A tryptophan sits beside a proline on a helix of our target, offering a broad aromatic face next to a β-strand that a binder can pair with. The protein is diphosphoinositol polyphosphate phosphohydrolase 1-like isoform X1, from the sponge Halichondria panicea.

The target sequence: MKTVLWLRSLLCWRMNGSQAQSTVAGCNGDTHILKSDRHGQMRVYDAVDGYRLRADVVCFRDTRKEEMLLVTAKSLDVWTIPGGGYEPGETFEETALREANEEAGVEGTILEYLGTFDYSVKKTRTKLFTMVVTKELDKWQDMEKCNRQRRWFSREEAVANIRVGKPWKTAWVLLALENLHSDI

The starting 63-residue minibinder: SSSSSSSDTLTIEIRVSGDGDEPLRFILTVPATTPASVIRKVVLALLEFALFELKKKKKKKKK

The two are predicted to dock like this:
């Protein structure tokens, strides 16, 4: 696997302590481009590289991270985590909470920011969060509009379902589950 | 002013070269305090997916 060897070499070179200007990964907070998609919805893109700005959130029942809430994708045939496009005027934390509410019908609190993930195939830049669910609504937007379902899974079942349905998100779910959270 | 780094991050870039075109590229930026064991698992998951994507592209060309 010649590509694996090359990849590790690049990882070693990415350590860069002199990023004074790019300290909070979000140095592009004010450099957005708004474009209308073919459905009339405004999408927000990074002005420099054109990546679409998004947030995803891993929803836990509590800080023990034993159970994760997943939602059916819009296709209704696979499970995923809530997530979607950043909208002007909100923080990315607010994007994460809004998407969880709209797609999964839940409310809660952001627990962690896990990092930012760029994916060249889809040209997306996703900020990844975890949250603790404090309320589950009986009716919610995407249940009524798109028949999306939600379901609690054990941590092992959640990984298995994500790997089958949204395999590029497997790393995000592993990061969420393996990030040590102080019980104190 | 504190325009210098306010928090340390670790940037992980994975580039997987296939036949021909632009490499498949993933960039993950996480807190520098992320445990190495976690980073290893995350990188392996990304590599597994990247190799799967390259096999799909190869099959598509091969017809």
């Amino acid at each position: 696997m010649k590509t694996v060897l090359w990849l590790r070499s690049l990882l070693c070179w990415r350590m860069n302590g002199s990023q004074a200007q790019s300290t909070v990964a979000g140095c592009n907070g004010d450099t957005h481009i708004l474009k209308s998609d073919r459905h009339g919805q405004m999408r927000v893109y990074d002005a420099v590289d054109g990546y679409r700005l998004r947030a995803d959130v891993v929803c836990f029942r509590d800080t023990r991270k034993e159970e994760m809430l997943l939602v059916t994708a819009k296709s209704l045939d696979v499970w995923t985590i809530p997530g979607g496009g950043y909208e002007p005027g909100e923080t990315f934390e607010e994007t994460a909470l809004r998407e969880a509410n709209e797609e999964a019908g839940v409310e809660g609190t952001i627990l962690e920011y896990l990092g930012t993930f760029d994916y060249s195939v889809k040209k997306t830049r996703t900020k990844l969060f975890t949250m603790v669910v404090t309320k589950e609504l009986d009716k919610w937007q995407d249940m009524e509009k798109c028949n999306r379902q939600r379901r609690w899974f054990s941590r092992e079942e959640a990984v298995a379902n994500i790997r089958v349905g949204k395999p590029w998100k497997t790393a995000w779910v592993l990061l969420a589950l393996e990030n040590l959270h102080s019980d104190i | 002013s504190s325009s210098s780094s306010s928090s340390d991050t670790l940037t992980i870039e994975i580039r997987v070269s296939g036949d021909g075109d632009e490499p498949l590229r993933f960039i993950l930026t996480v807190p520098a305090t992320t445990p190495a064991s976690v980073i290893r698992k995350v990188v392996l998951a990304l590599l597994e997916f990247a190799l799967f994507e390259l096999k799909k592209k190869k099959k598509k060309k091969k017809k």

The binder's second strand runs along target residues Thr116 to Ser120, while its helix lies against target Pro167, Trp168, Ala171 and Leu175. Every structure and outcome here is a model's prediction, not a laboratory measurement. Each variant makes replacements in the baseline, the best binder so far, and is compared with it.

## Positions 48 and 49

What do p.Glu48Asp and p.Phe49Ser do to the helix? The prediction is about level, so the baseline stays. Shorter Asp48 loses the salt bridge to target Arg163, and Ser49 keeps target Trp168 but lets go of Pro167. The binder also shifts, which may offset those losses.

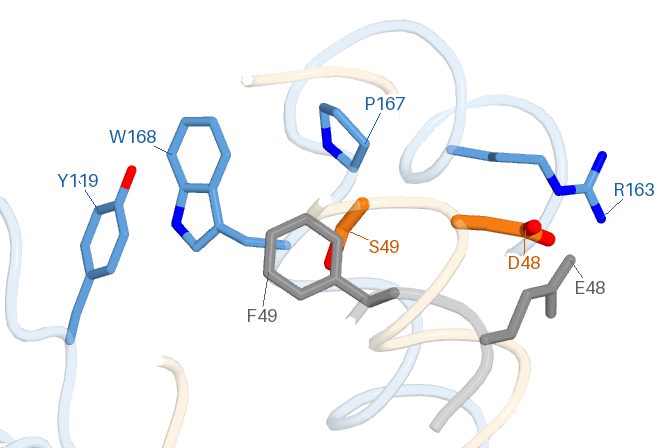
p.Phe49Ser and p.Glu48Asp with target Tyr119, Arg163, Pro167 and Trp168; old side chains are gray, new ones orange and target residues blue. In every panel, a dashed line is a polar contact in that particular model; some don't hold up in repeat predictions, and the text doesn't count them.

## Positions 12 and 29

How do p.Ile12Val and p.Thr29Leu fare? They come out behind in the prediction. Leu29 keeps the backbone hydrogen bond to target Thr116 and adds side-chain packing, but smaller Val12 loses target Leu11 as the binder moves. That loss may outweigh the gain.

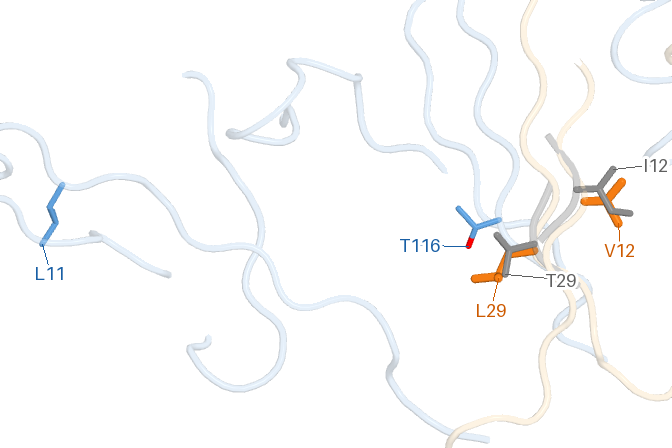
p.Thr29Leu and p.Ile12Val with target Leu11 and Thr116.

## Positions 28 and 49

What about p.Leu28Gly with p.Phe49His? The calculation disfavors them and finds no reliable binding arrangement. Leu28 rests on target Phe117 in the baseline, and Phe49 on target Pro167 and Trp168. Glycine removes a side chain and tends to loosen strands, a plausible cause, though histidine may contribute.

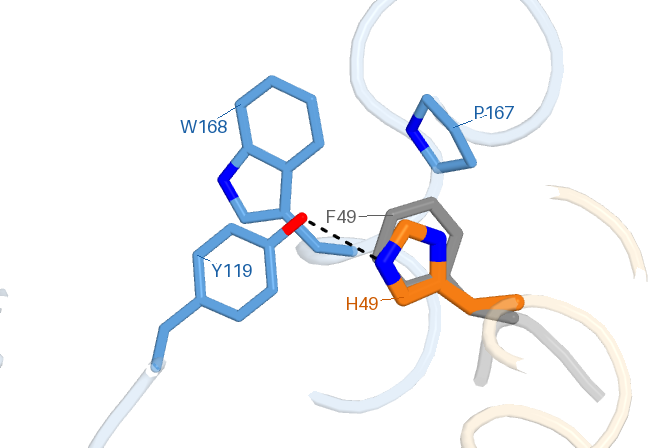
p.Phe49His with target Tyr119, Pro167 and Trp168.

## Positions 8 and 11

Do p.Asp8Glu and p.Thr11Tyr matter? Together they are expected to enhance affinity, and both enter the baseline. Glu8 now brushes target Asn16, while Tyr11 grazes target Ser9 and Cys12 instead of Arg14. Such faint contacts explain little, although the binder also shifts, settling its Val30 against target Leu175.

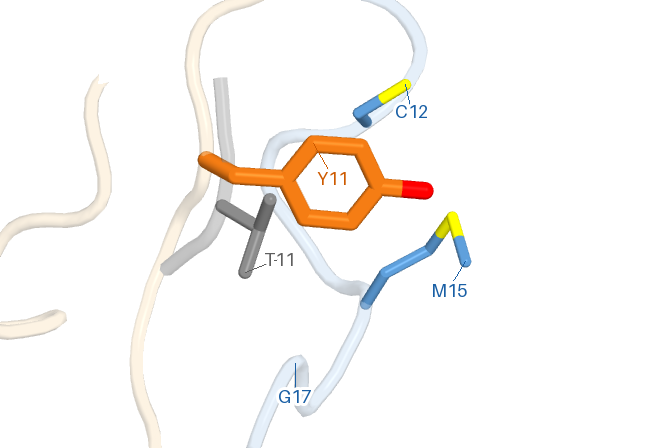
p.Thr11Tyr with target Cys12, Met15 and Gly17.

## Positions 10 and 24

What happens with p.Leu10Phe and p.Leu24Phe? This variant is expected to reduce affinity. The rings keep the leucines' partners, target Trp13 and Val121 respectively, while binder Val30 loses its packing on target Leu175. The extra bulk seems to buy nothing.

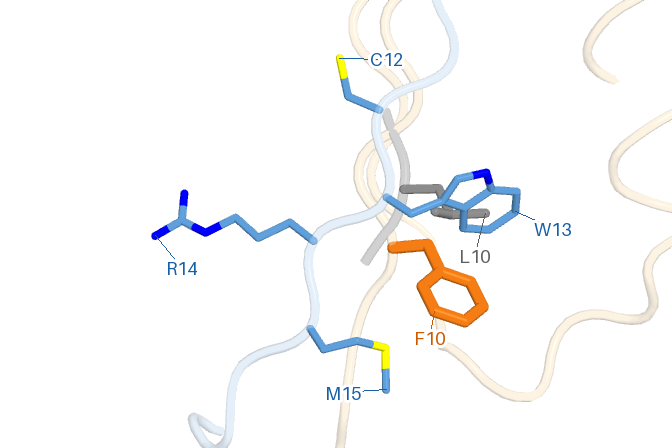
p.Leu10Phe with target Cys12, Trp13, Arg14 and Met15.

## Positions 13 and 23

Where do p.Glu13Tyr and p.Pro23Ala land? They fall far behind in the prediction. Light touches vanish, from Glu13 to target Trp6, Arg8 and Ser9 and from Pro23 to target Ser120, and the binder shifts. Those contacts seem too slight to explain it; perhaps proline's rigidity shapes the loop leading into the pairing strand.

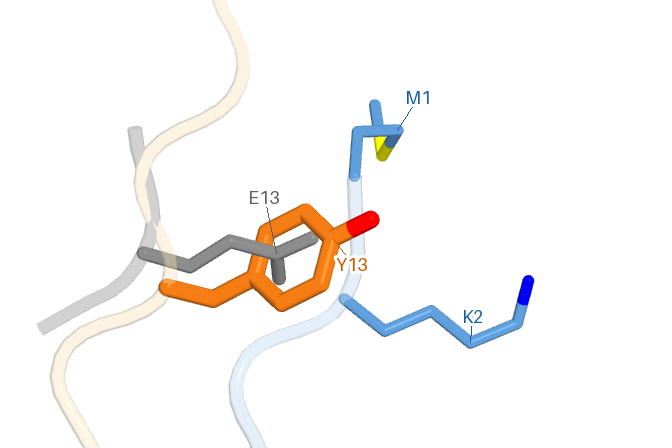
p.Glu13Tyr with target Met1 and Lys2, the old binder overlaid on the new pose.

## Positions 11 and 26

What follows from p.Tyr11Thr and p.Phe26His? The calculation favors them, and both carry forward. Position 11 returns to threonine, with no steady contact. Smaller, more polar His26 keeps target Tyr119 but releases Phe117. In the shifted complex, binder Val42 reaches that phenylalanine and binder Ile27 packs against target Asp118, so the benefit may lie in how the whole binder sits.

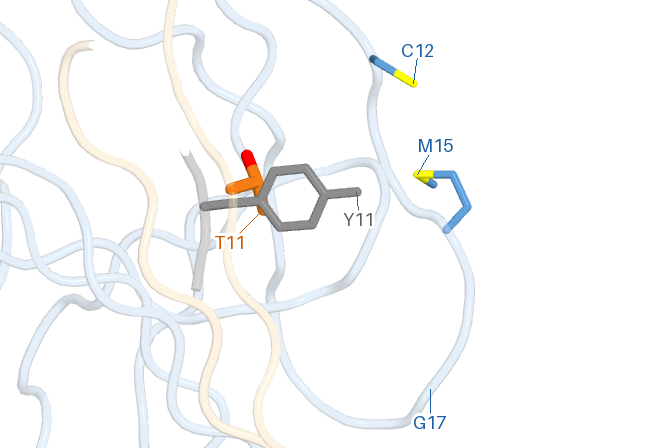
p.Tyr11Thr with target Cys12, Met15 and Gly17.

## Positions 25 and 42

Do p.Arg25Lys and p.Val42Ala change anything? Predicted affinity is essentially unchanged, and the baseline stands. Lys25 preserves the backbone hydrogen bonding with target Ser120. Ala42 keeps target Ala171 but loses Phe117 and Leu175; binder Val38 picks up that leucine, possibly compensating.

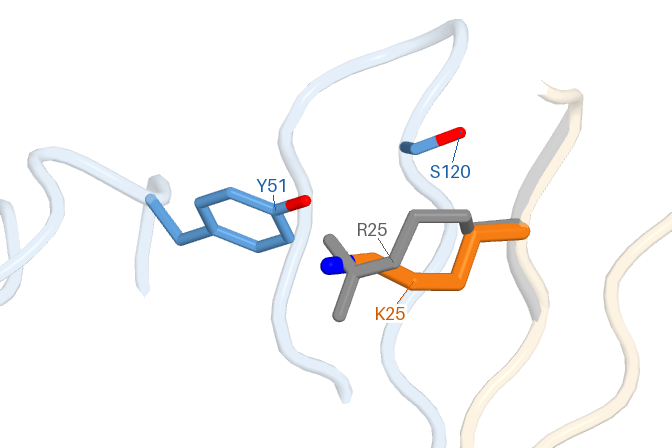
p.Arg25Lys with target Tyr51 and Ser120.

## Positions 23 and 28

How does the binder respond to p.Pro23Glu and p.Leu28Met? They are expected to reduce affinity sharply. Glu23 loses the faint touch on target Ser120. Met28 still meets target Phe117, but binder Val42 no longer does. Both replacements add flexibility, which could unsettle the strand.

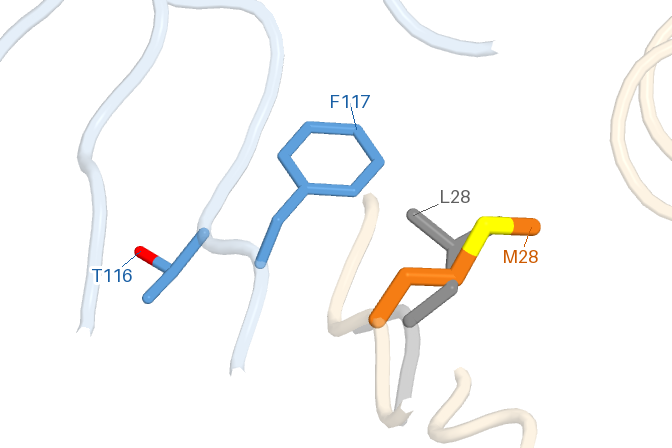
p.Leu28Met with target Thr116 and Phe117, the old binder overlaid on the new pose.

## Positions 30 and 48

What do p.Val30Ile and p.Glu48Asp bring? The calculation strongly disfavors them. Ile30 only skims target Leu114 and Leu175, and Asp48 again loses target Arg163. The binder shifts, separating its Val42 from target Phe117 and breaking the hydrogen bond from its Glu53 to target Tyr119. Since Asp48 was tolerated alongside Ser49, bulk at position 30 is a suspect, though an unproven one.

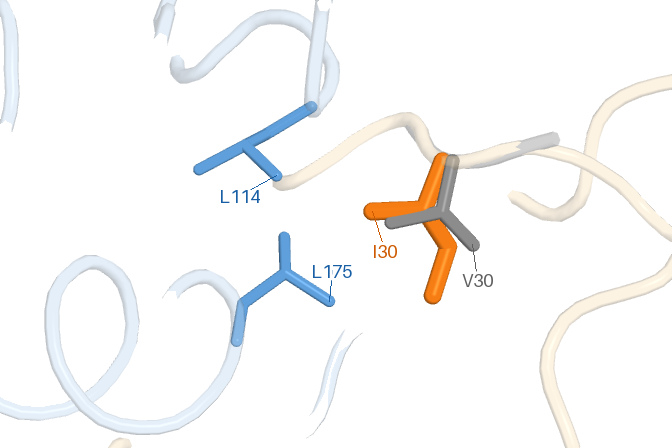
p.Val30Ile with target Leu114 and Leu175, the old binder overlaid on the new pose.

## Positions 28, 42 and 49

What comes of p.Leu28Tyr, p.Val42Trp and p.Phe49Met? The variant trails badly in the prediction, with no dependable placement on the target. Leu28 and Val42 share target Phe117 in the baseline, so two large rings may overcrowd that spot. Met49 also removes the ring that lay against target Tyr119, Pro167 and Trp168.

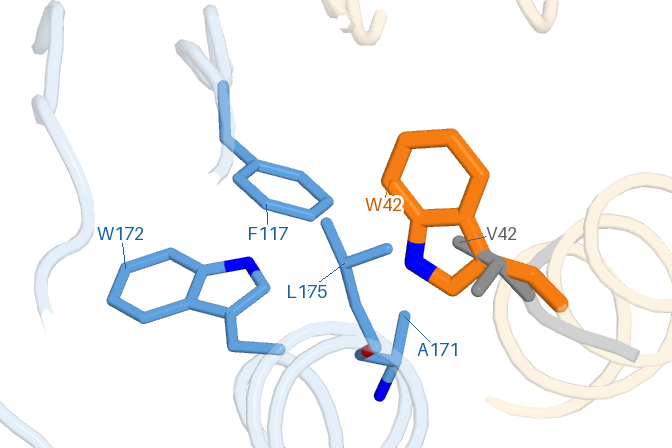
p.Val42Trp with target Phe117, Ala171, Trp172 and Leu175, the variant overlaid on the baseline pose.

## Positions 27 and 35

How do p.Ile27Thr and p.Pro35Asp compare? They are expected to reduce affinity greatly. Thr27 keeps the backbone bond to target Asp118 but loses the packing, and binder Val42 leaves target Phe117. Position 35 makes no steady contact either way, so any effect there is probably on the binder's own loop.

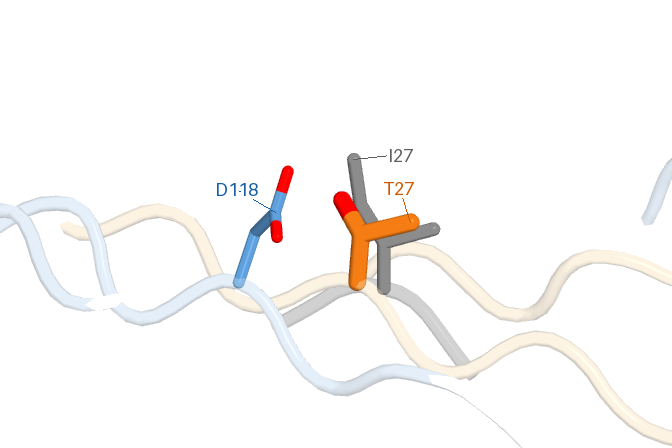
p.Ile27Thr with target Asp118, the old binder overlaid on the new pose.

## Positions 27, 30 and 49

What about p.Ile27Val, p.Val30Ala and p.Phe49Asp? They come out ahead in the prediction, and all three join the baseline. Val27 retains both bond and packing at target Asp118. Ala30 withdraws from target Leu175, which binder Val38 takes up as the complex shifts. Asp49 gives up target Pro167 but still packs on Trp168, adding hydrogen bonds to that residue's backbone and to target Tyr119. A short carboxylate seems well suited to these donors, although the three replacements share the credit.

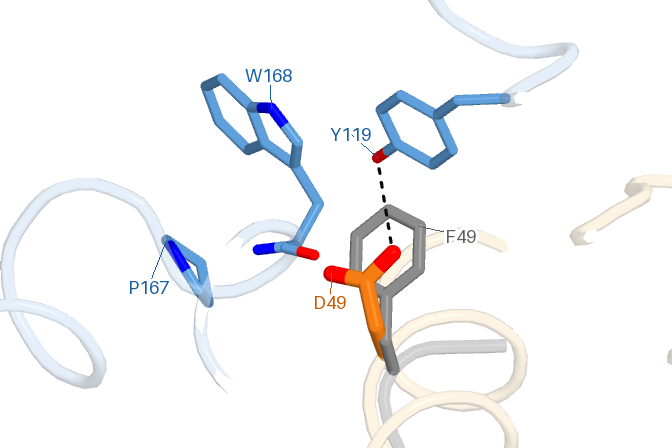
p.Phe49Asp with target Tyr119, Pro167 and Trp168, the old binder overlaid on the new pose.

## Positions 42, 46 and 49

Where do p.Val42Leu, p.Leu46Met and p.Asp49Ala lead? They are heavily disfavored by the calculation. Leu42 spreads from target Leu175 to Ala171 and Leu174, and Met46 keeps target Phe117 and Ala171. Ala49 packs on target Pro167 and Trp168 but cannot make aspartate's hydrogen bonds. The binder shifts, and the added nonpolar contact apparently fails to make up for what is lost.

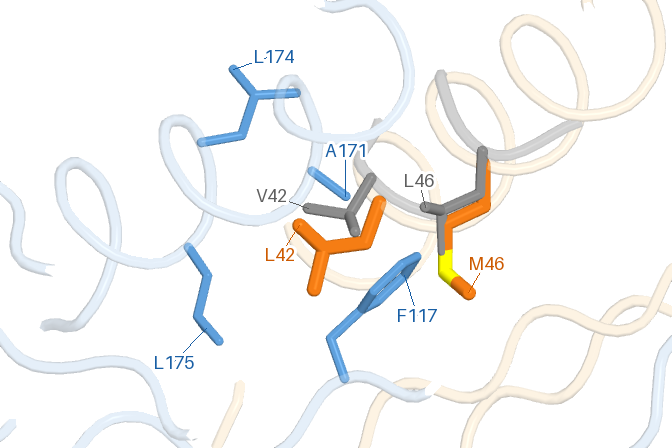
p.Val42Leu and p.Leu46Met with target Phe117, Ala171, Leu174 and Leu175, the old binder overlaid on the new pose.

## Positions 7 and 56

What is the effect of p.Ser7Gly and p.Lys56Glu? The prediction puts them far behind. Gly7 loses serine's glancing contacts with target Asn16 and Gln19, position 56 has no steady partner before or after, and the binder moves. The contacts do not account for a drop this large.

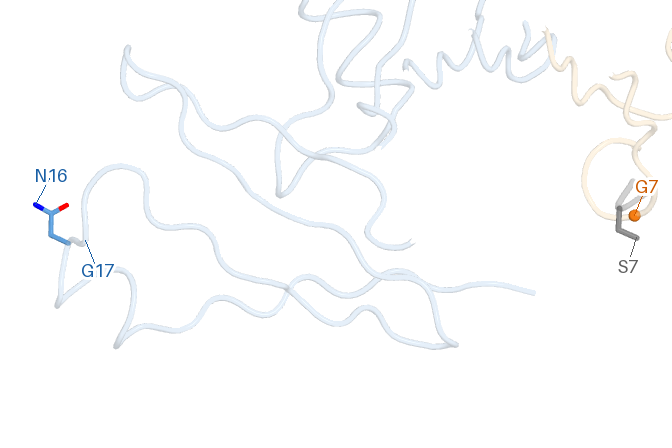
p.Ser7Gly with target Asn16 and Gly17.

## Positions 27, 28 and 49

How do p.Val27Ala, p.Leu28Ala and p.Asp49Gln turn out? They are expected to reduce affinity steeply, and no convincing complex emerges. The alanines trim away side chains that packed on target Asp118 and Phe117. Longer, neutral glutamine may also fit poorly where aspartate bonded to target Tyr119 and Trp168.

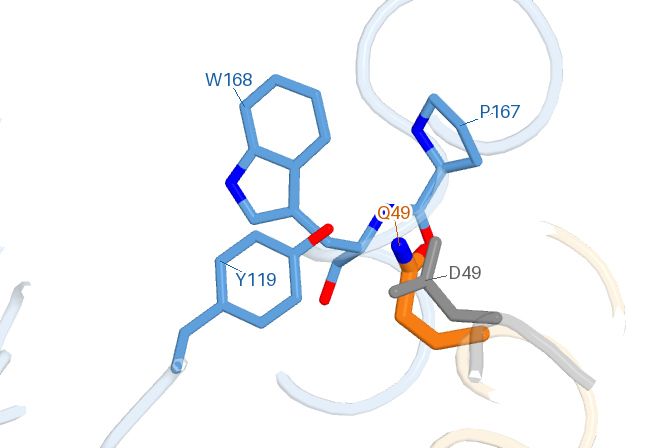
p.Asp49Gln with target Tyr119, Pro167 and Trp168, the variant overlaid on the baseline pose.

## Positions 34 and 42

What happens with p.Thr34Ser and p.Val42His? The calculation strongly disfavors the pair and cannot place the binder with confidence. Thr34 only grazes target Leu175 and Asn179 in the baseline, whereas Val42 packs on that leucine. A bigger, polar ring in this greasy spot is the likelier problem.

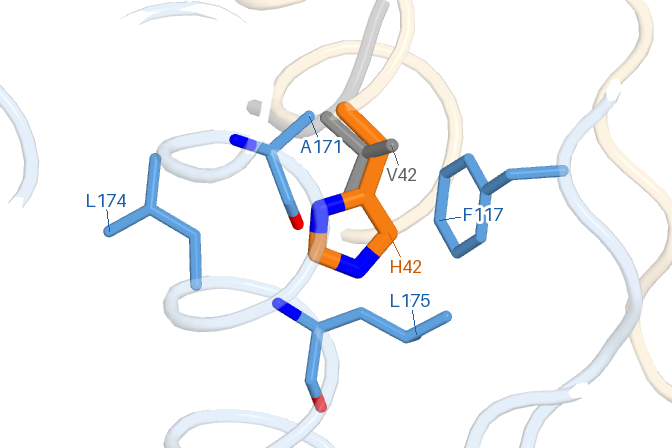
p.Val42His with target Phe117, Ala171, Leu174 and Leu175, the variant overlaid on the baseline pose.

## Positions 7 and 31

What do p.Ser7Glu and p.Pro31Val do? They come out far behind in the prediction. Glu7 loses the light touches on target Asn16 and Gln19, while Val31 skims target Tyr113 and Leu114 just as proline does. The binder shifts, but the contacts offer no clear explanation.

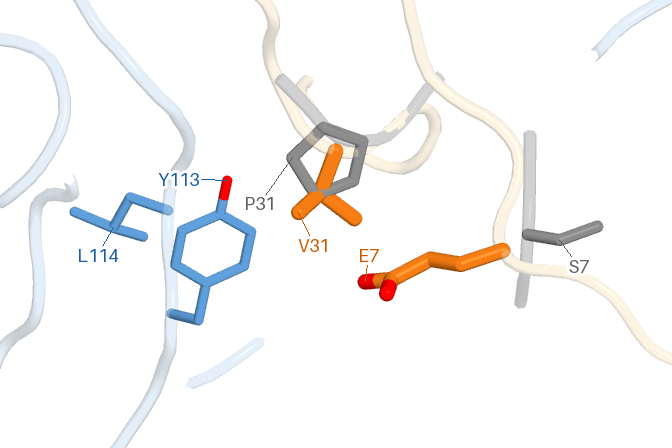
p.Ser7Glu and p.Pro31Val with target Tyr113 and Leu114, the old binder overlaid on the new pose.

## What this target wants

The best design carries p.Asp8Glu, p.Phe26His, p.Ile27Val, p.Val30Ala and p.Phe49Asp. It comes out far ahead of the start in the prediction, with a confidently modelled interface.

Its sequence: SSSSSSSETLTIEIRVSGDGDEPLRHVLTAPATTPASVIRKVVLALLEDALFELKKKKKKKKK

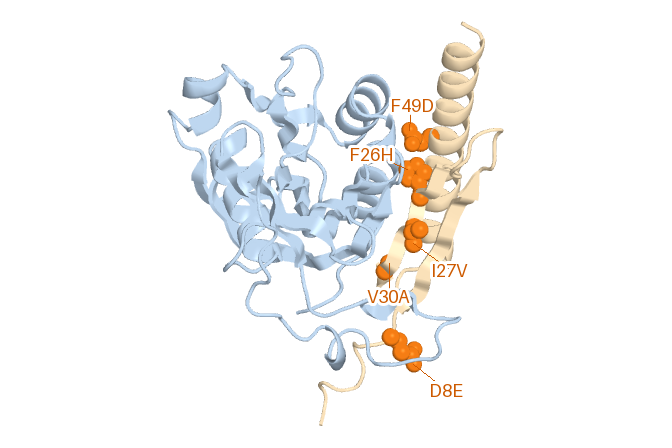
The final complex, with the target pale blue, the binder pale orange and side chains that differ from the start as orange spheres.

The predictions favor a binder strand whose positions 25, 27 and 29 pair with the backbone of target Ser120, Asp118 and Thr116. Along it, they favor histidine at 26 against target Tyr119, valine or isoleucine at 27, leucine at 28 on target Phe117, and a small residue at 30.

On the binder helix, they favor compact nonpolar side chains at 38, 42, 45 and 46, covering target Phe117, Ala171 and Leu175. Polar contacts surround this patch: binder Lys41 with target Glu178, Glu48 with target Arg163, Glu53 with target Tyr119, and Asp49 with target Tyr119 and the Trp168 backbone.

The calculation disfavors every variant that enlarges position 42, replaces Leu28 or Ser7, or removes a proline at 23, 31 or 35. Those replacements always come with others, so they are cautions rather than isolated effects, but they suggest avoiding bulk in the nonpolar patch and preserving the residues that shape the binder's loops.